# A minibinder for an HTH cro/C1-type domain: swaps at the interface

The target is an HTH cro/C1-type domain-containing protein, and the sequence used here may be only one domain of it. Domains of this family are best known for binding DNA.

Target sequence: MFWDNFKKICDEKGLKPTPVLKECGISTGSIGRWQKGASPYADAVLTIAEYLNCSTDVLLRGSEYIRSGENQVSSDELKMLEMYRYLPEASQEFIYDSIEAAYEKEIKRKEASSQSLA

The binder is a minibinder of 83 residues, and the trials begin from this design.

Starting binder sequence: SMSYEELREKILKILEEQAKSGKMKGEDSLEDILLTILYLAEEEDSDEEFVDEVLVENGFSEERREKVKSLVREYKEEKRAAQ

Computed backbone of the complex, before any changes:
């Protein structure tokens, strides 16, 4: 529930719930409703998430939400992207062309296997 | 010293008096308002201003707000002395 998740995040960051709500300009008068499982209006949740530097999913769900069928980008993949973005344009073009060539070759290999089985 | 349950009952009576006057405002039920006030009474970092703001938002007269704040103040003082 929102209130439990909010308290947990505040505790992890060394903050107290009531002062955080005050800093966000959000009334404390709804705490009783939130303790019973209600959530704030969406704009209040967005403001709190921004203040705490966390996602709205952590506040509302207690964890990040990953849509079914989507892959998360790994830390290694993020590091590869950072290094790629640092390189000069000519190096970026070379790397992109190499990845594209390898990818297209693999797609054709998989298509050939599927068609020969038909 | 005043127990949590005694505090709850005394505050509930004041909330019921306010509801009978027809001056209750907002979307919160008496129970929701009570739970908010009880949470603030237990939190060491809250003060009477937080309690007062809740009561103002719900249309309480100055007299009733002072009664509730006085109960919360007494509860907090006794709790600190008993630690």
């Amino acid at each position: 529930m929102f209130w439990d998740n909010f308290k947990k995040i505040c505790d992890e960051k060394g903050l107290k719930p009531t002062p955080v709500l005050k800093e966000c300009g959000i009334s404390t008068g709804s705490i009783g409703r939130w303790q019973k499982g209600a959530s704030p209006y969406a704009d209040a949740v967005l403001t709190i998430a921004e203040y705490l530097n966390c996602s709205t999913d952590v506040l509302l769900r207690g964890s990040e939400y990953i849509r079914s069928g989507e892959n998360q980008v790994s830390s290694d993949e993020l590091k590869m992207l950072e290094m790629y973005r640092y390189l000069p344009e000519a190096s970026q073009e070379f790397i992109y062309d190499s990845i594209e060539a390898a990818y297209e070759k693999e797609i054709k290999r998989k298509e050939a296997s599927s068609q020969s089985l038909a | 010293s005043m127990s949590y349950e005694e505090l709850r009952e005394k505050i509930l009576k004041i909330l019921e008096e306010q509801a009978k006057s027809g001056k209750m405002k907002g979307e919160d039920s008496l129970e929701d308002i009570l739970l908010t006030i009880l949470y603030l009474a237990e939190e060491e970092d809250s003060d009477e201003e937080f309690v007062d703001e809740v009561l103002v938002e719900n249309g309480f007269s100055e007299e009733r707000r002072e009664k509730v704040k006085s109960l919360v103040r007494e509860y907090k003082e006794e709790k600190r002395a008993a630690q």

Structures and outcomes alike are computed here; nothing has been measured in an experiment.

The site on the target is a mostly helical surface with a loop running through it. Its helical part includes Trp3, Pro17, Thr18, Pro19, Lys22, Ile31, Gly32, Arg33, Gln35 and Lys36. Its loop residues are Lys16, Ser27, Thr28, Gly29, Ser30 and Tyr41. Three features stand out: basic side chains (Lys16, Lys22, Arg33, Lys36), a greasy patch around Trp3 and Ile31, and a small, polar stretch from Ser27 to Ser30.

In the starting model, the binder meets this surface with its second and third helices and the loops beside them. Asp28, Glu31 and Asp32 face the target's Arg33 and Lys36. Leu35 lies against Lys36, and Thr36 hydrogen-bonds to the backbone of Gly29 and Gly32. Tyr39 covers the greasy patch. Further along, Glu43 hydrogen-bonds to Thr18, Asp45 meets Lys16, and Phe50 rests on Thr18, Lys22 and Thr28. Val54 sits on Gly29, and Glu57 hydrogen-bonds to Ser27.

Each trial below is compared with the best design so far. Some residue numbers occur in both chains, so the text says which protein is meant where confusion is possible.

## Trial 1: Tyr39Gly

Tyr39 is on the binder's second helix, where its ring lies against the target's Trp3, Ile31 and Gln35. The swap to glycine removes the whole side chain.

What happens to binding with Tyr39Gly is that it is predicted to go down, by a clear margin. The model no longer settles on a reliable placement for the binder, so no contacts can be read for Gly39. A likely reason is that glycine has nothing with which to cover the greasy patch. The starting design remains the best design so far.

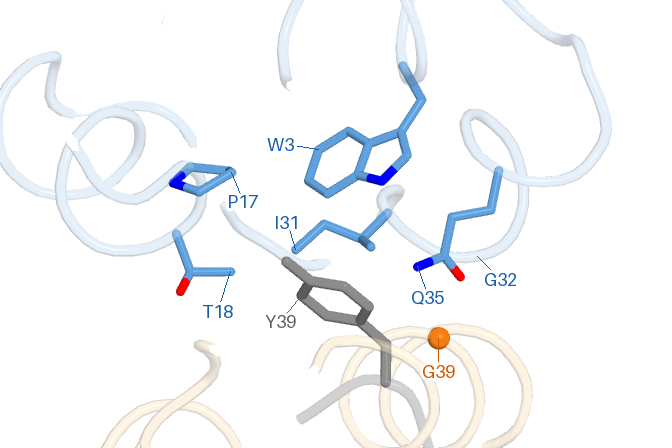
Close-up of Tyr39Gly, with the old side chain in gray, the new one in orange and the target's residues, including Trp3, Ile31 and Gln35, in blue. Dashes in these pictures mark polar contacts in a single prediction; the description keeps to bonds found in a majority of the models.

## Trial 2: Asp32Glu

Asp32 is on the second helix of the binder. It rests on the target's Arg33 and forms a salt bridge with Lys36. The swap to glutamate keeps the negative charge and lengthens the side chain.

Engagement of the target by the Asp32Glu variant is predicted to intensify, again by a clear margin. Glu32 now lies against the target's Gly32 and Arg33, while the salt bridge to Lys36 is gone. Elsewhere, the binder's Asp28 adds contact with Arg33, and Tyr39 loses its contact with Gln35. With gains and losses side by side, the contacts don't fully explain the result; the longer reach of glutamate towards Arg33 may help. Asp32Glu is carried forward in the new best design so far.

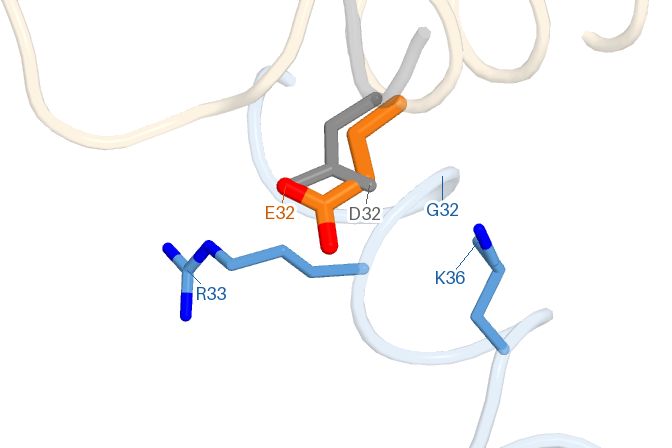
Close-up of Asp32Glu, with the target's Gly32, Arg33 and Lys36.

## Trial 3: Asp28Trp

Asp28 is in a loop of the binder, just before the second helix. It touches the target's Arg33 and forms a salt bridge with it. The swap brings in tryptophan, which is large, aromatic and uncharged.

Should Asp28Trp be adopted, the model expects the target to be held much more weakly. No dependable placement emerges, so what Trp28 would touch is unknown. The probable cause is the loss of a negative charge opposite Arg33, together with the added bulk. Asp28 stays in the best design so far.

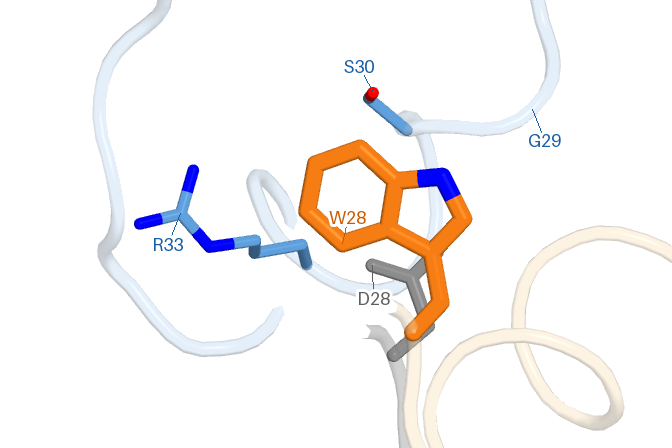
Close-up of Asp28Trp, with the target's Gly29, Ser30 and Arg33.

## Trial 4: Tyr39Leu

This trial returns to Tyr39, which in the best design so far touches the target's Trp3 and Ile31. Leucine is also greasy, but it is smaller than tyrosine and has no ring.

If Tyr39Leu is applied to the binder, binding is predicted to go down by a large margin. As with glycine at this position, the model finds no placement it can trust. Since leucine is hydrophobic, greasiness alone seems not to be enough here; the size and aromatic character of tyrosine probably matter. Tyr39 is kept.

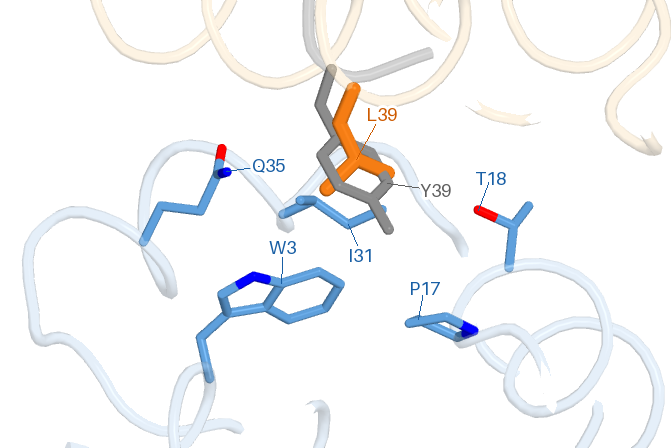
Close-up of Tyr39Leu, with target residues including Trp3, Ile31 and Gln35.

## Trial 5: Glu43Asp

Glu43 is in the loop after the binder's second helix. In the best design so far it makes only slight contact with the target's Lys16 and Thr18, without the steady hydrogen bond to Thr18 seen in the starting model. The swap to aspartate keeps the charge and shortens the side chain.

What happens to binding with Glu43Asp is that it goes up in the prediction, and the gain is large. Asp43 hydrogen-bonds to Thr18, and the neighboring Asp45 now rests on Lys16 and Pro19. A shorter acid may simply fit this spot better, letting the loop sit closer to the target. Glu43Asp joins Asp32Glu in the new best design so far.

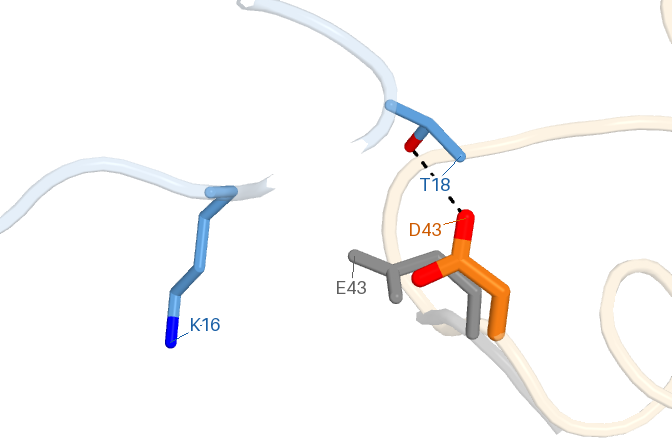
Close-up of Glu43Asp, with the target's Lys16 and Thr18.

## Trial 6: Glu74Arg

Glu74 is on the binder's fourth helix and has no steady contact with the target. The swap to arginine reverses its charge.

Engagement of the target by the Glu74Arg variant is predicted to persist essentially unchanged. Arg74 has no steady contact either, which fits a position away from the interface. Glu74 stays.

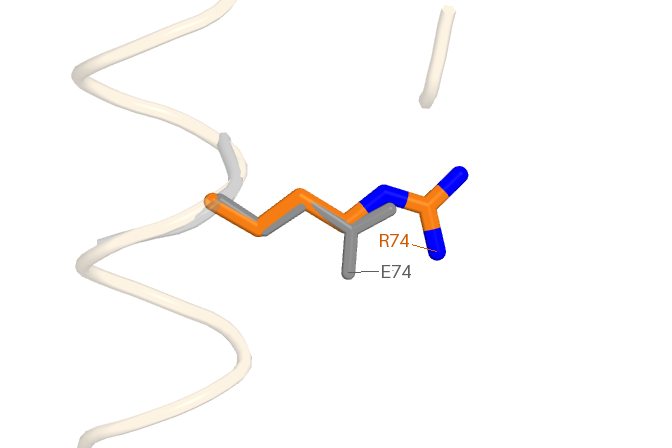
Close-up of Glu74Arg, where no target residue is close enough to be drawn.

## Trial 7: Asp43Leu

Position 43 comes up again, now as the aspartate that hydrogen-bonds to the target's Thr18. Leucine replaces a small, charged side chain with a greasy one.

Should Asp43Leu be adopted, the target is expected to be held far more weakly. Leu43 only grazes Thr18, and Asp45 loses its contacts with Lys16 and Pro19. Leucine's side chain cannot form a hydrogen bond, which probably accounts for at least part of the drop. Asp43 remains in the best design so far.

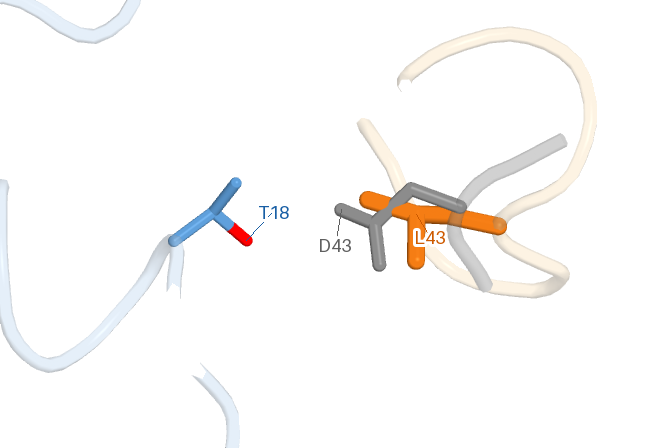
Close-up of Asp43Leu, with the target's Thr18.

## Trial 8: Asp45Ser

Asp45 is in the same loop as Asp43 and rests on the target's Lys16 and Pro19. The swap to serine makes the side chain smaller and removes its charge, though it stays polar.

If Asp45Ser is applied to the binder, binding is predicted to stay about flat. Ser45 touches the same two residues, Lys16 and Pro19. This suggests that the negative charge contributes little at this position, even with a lysine nearby. Asp45 is retained.

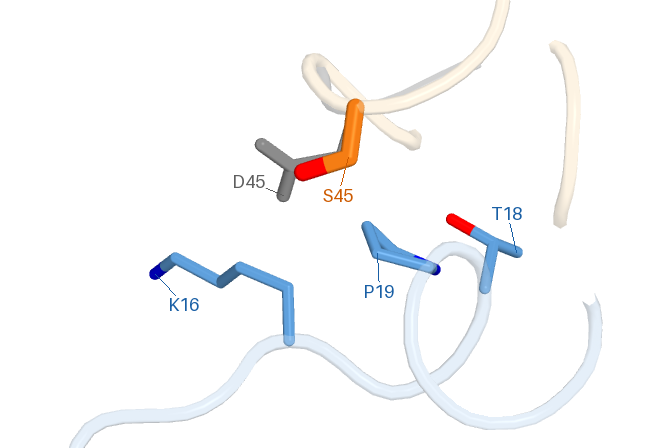
Close-up of Asp45Ser, with the target's Lys16, Thr18 and Pro19.

## Trial 9: Leu35Phe

Leu35 is on the binder's second helix and lies against the target's Lys36. Phenylalanine is also hydrophobic, but larger and aromatic.

What happens to binding with Leu35Phe is that it goes down in the prediction, clearly though not drastically. Phe35 still lies against Lys36, so the listed contacts don't explain the loss. The extra bulk may fit poorly, but that is only a guess. Leu35 stays.

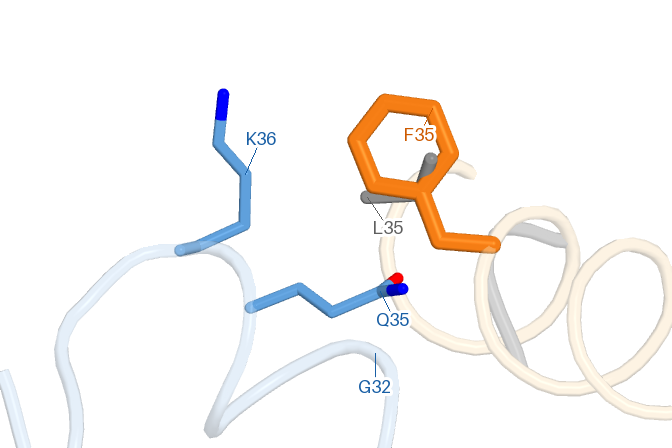
Close-up of Leu35Phe, with the target's Gly32, Gln35 and Lys36.

## Trial 10: Thr36Ile/Leu40Met/Val54Ile

Three swaps are made together. On the binder's second helix, the side chain of Thr36 hydrogen-bonds to the backbone of the target's Gly29 and Gly32 and also rests on Gly29. Leu40, on the same helix, makes slight contact with Thr18, Thr28 and Ile31. Val54, on the third helix, sits on Gly29.

Engagement of the target by the Thr36Ile/Leu40Met/Val54Ile variant wanes sharply in the prediction. The model gives no reliable placement, so none of the new contacts can be read. Isoleucine cannot replace the hydrogen bonds made by the threonine side chain, which is a plausible part of the loss. Because the swaps come together, though, the blame can't be assigned to any one of them. All three original residues remain.

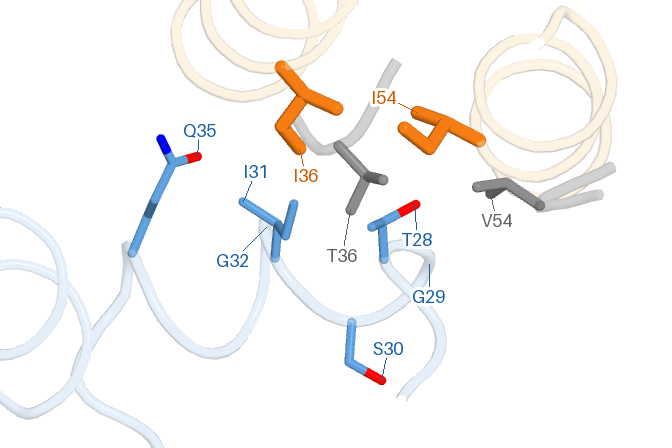
Close-up of Thr36Ile and Val54Ile, with target residues including Gly29, Ile31 and Gly32.

## Trial 11: Asp28Asn/Phe50Asp/Val54Ala

Three swaps again come as a set. Asp28 forms a salt bridge with the target's Arg33. Phe50, on the binder's third helix, rests on Lys22 and Thr28, and Val54 sits on Gly29. The swaps remove a charge at 28, replace an aromatic ring with an acid at 50, and trim the side chain at 54.

Should Asp28Asn/Phe50Asp/Val54Ala be adopted, the target is predicted to be held more tightly, by a clear margin. Asn28 still touches Arg33 but no longer forms the salt bridge. Asp50 forms a salt bridge with Lys22, Ala54 makes only slight contact with Gly29, and the binder's Glu27 gains a hydrogen bond to Tyr41. The new pairing of opposite charges at Lys22 may well help, but the trial can't separate it from the other two swaps. All three are carried forward in the new best design so far.

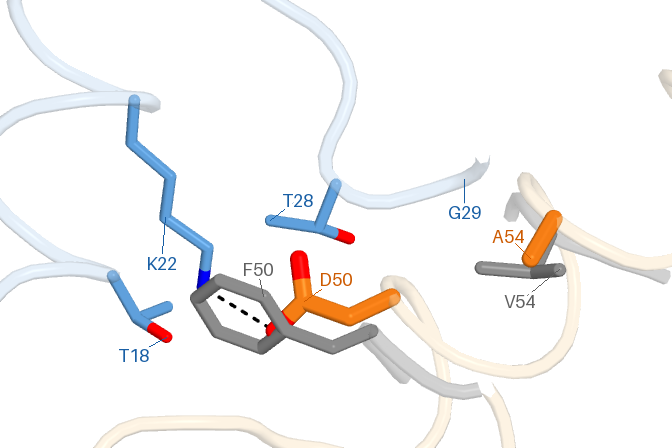
Close-up of Phe50Asp and Val54Ala, with the target's Thr18, Lys22, Thr28 and Gly29.

## Trial 12: Glu53Asp

Glu53 is on the binder's third helix and makes slight contact with the target's Ser27. The swap to aspartate keeps the charge on a shorter side chain.

If Glu53Asp is applied to the binder, binding is predicted to stay roughly flat. Asp53 has no steady contact with the target, probably because it is shorter. Losing so slight a touch appears to cost little. Glu53 is kept.

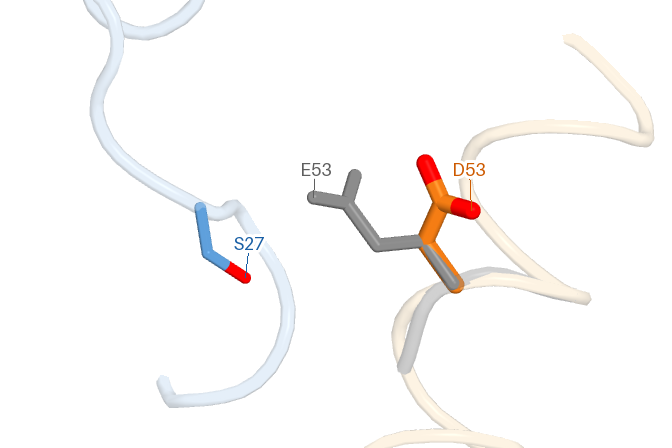
Close-up of Glu53Asp, with the target's Ser27.

## Trial 13: Asp47Glu

Asp47 is in a loop of the binder and lightly touches the target's Lys22. Glutamate has the same charge and a longer side chain.

What happens to binding with Asp47Glu is that it more or less stays put in the prediction. Glu47 does form a salt bridge with Lys22, yet this brings no visible gain. One possible reason is that Asp50 already pairs with the same lysine. Asp47 stays in the best design so far.

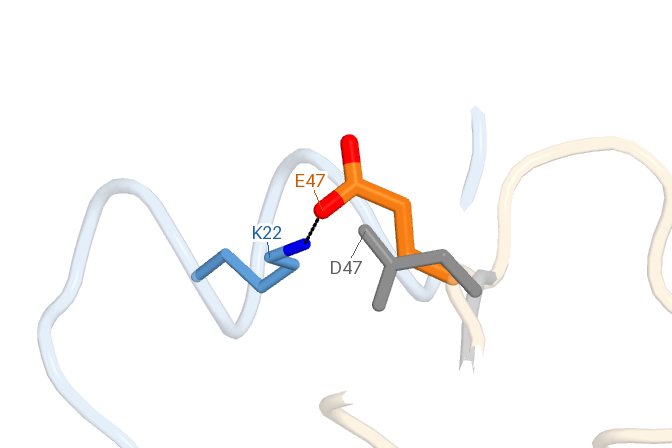
Close-up of Asp47Glu, with the target's Lys22.

## Trial 14: Glu27Leu

Glu27 is in the loop before the binder's second helix. It forms a salt bridge with the target's Arg33 and a hydrogen bond to Tyr41. Leucine can make neither.

Engagement of the target by the Glu27Leu variant is predicted to persist at about the same level. Leu27 lies against Arg33 instead. Greasy contact with the long arginine side chain may make up for the lost polar links, though the contacts alone can't confirm it. Glu27 is retained.

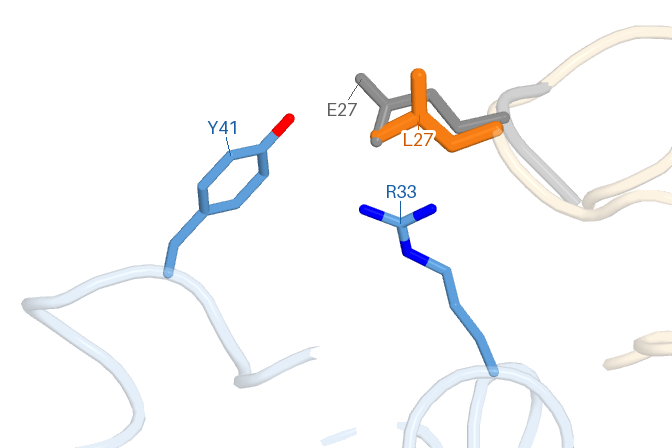
Close-up of Glu27Leu, with the target's Arg33 and Tyr41.

## Trial 15: Glu57Lys

Glu57 is on the binder's third helix and hydrogen-bonds to the target's Ser27. The swap to lysine reverses the charge.

Should Glu57Lys be adopted, the target is expected to be held about equally tightly. Lys57 makes only slight contact with Ser27, while Asp45 gains contact with Thr18. The hydrogen bond at Ser27 therefore seems to carry little weight. Glu57 stays.

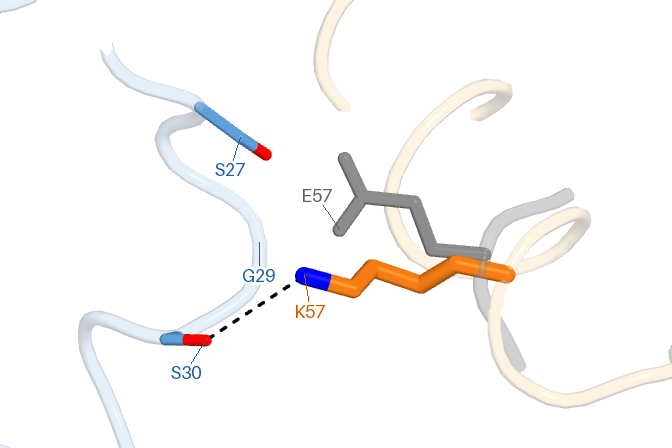
Close-up of Glu57Lys, with the target's Ser27, Gly29 and Ser30.

## Trial 16: Asn28Leu/Glu32Arg/Leu35Met

Three swaps are made together at the start of the second helix and the loop before it. Asn28 touches the target's Arg33, Glu32 rests on Gly32 and Arg33, and Leu35 lies against Lys36. The set puts a greasy residue at 28, reverses the charge at 32, and brings in a longer, flexible side chain at 35.

If Asn28Leu/Glu32Arg/Leu35Met is applied to the binder, binding is predicted to go down by a large margin. Leu28 has no steady contact. Arg32 still touches Gly32 and Arg33, and Met35 touches Gln35 and Lys36. Glu27 loses both its salt bridge to Arg33 and its hydrogen bond to Tyr41. Placing one arginine against another brings like charges together, a likely handicap, but the three swaps can't be told apart. The best design so far is unchanged.

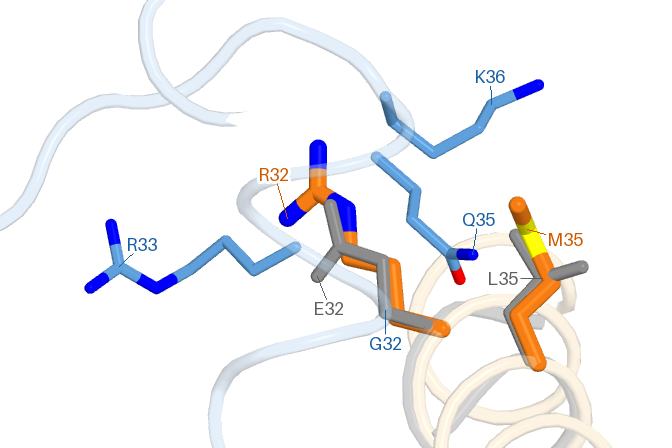
Close-up of Glu32Arg and Leu35Met, with the target's Gly32, Arg33, Gln35 and Lys36.

## The best design overall

The overall best is the design from trial 11. It differs from the start by Asp28Asn, Asp32Glu, Glu43Asp, Phe50Asp and Val54Ala, and it is predicted to bind far better than the starting design.

Final binder sequence: SMSYEELREKILKILEEQAKSGKMKGENSLEEILLTILYLAEDEDSDEEDVDEALVENGFSEERREKVKSLVREYKEEKRAAQ

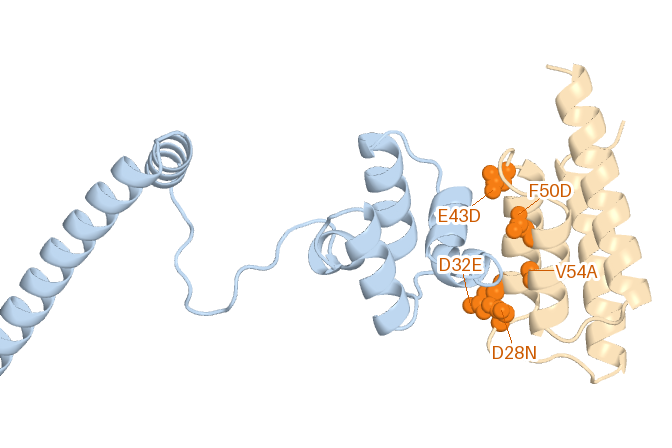
The whole final complex, with the target in pale blue, the binder in pale orange and the side chains that differ from the start as orange spheres.

## What this target wants from a binder

The predictions favor an aromatic side chain at binder position 39, over the target's Trp3 and Ile31. Tyrosine outranks both glycine and leucine there, so neither an empty position nor a smaller greasy one will do. They also favor a short acid at position 43, facing Thr18: aspartate is far ahead of both glutamate and leucine.

Around the target's Arg33 and Lys36, position 32 does better with glutamate than with aspartate. Arginine there appears only in a losing set, so a positive charge is a doubtful choice rather than a proven fault. At position 28, tryptophan is strongly disfavored. Asparagine is part of a winning set and leucine part of a losing one, which hints at a modest polar residue. Leucine is the safest choice at position 35, since phenylalanine ranks lower and methionine appears only in a losing set.

Other lessons are less certain. Thr36 looks worth keeping for its hydrogen bonds to the backbone of Gly29 and Gly32, but it is never tested alone. Aspartate at 50, opposite Lys22, and alanine at 54, near Gly29, belong to a set that ranks better, without separate proof for either.

Positions 27, 45, 47, 53 and 57 each tolerate the one swap tried, even where a salt bridge or hydrogen bond is gained or lost. A new polar contact is thus no guarantee of a better prediction. The first things to protect are the ring at 39 and the short acid at 43; the first things to avoid are bulk at 28 and greasy residues at 43.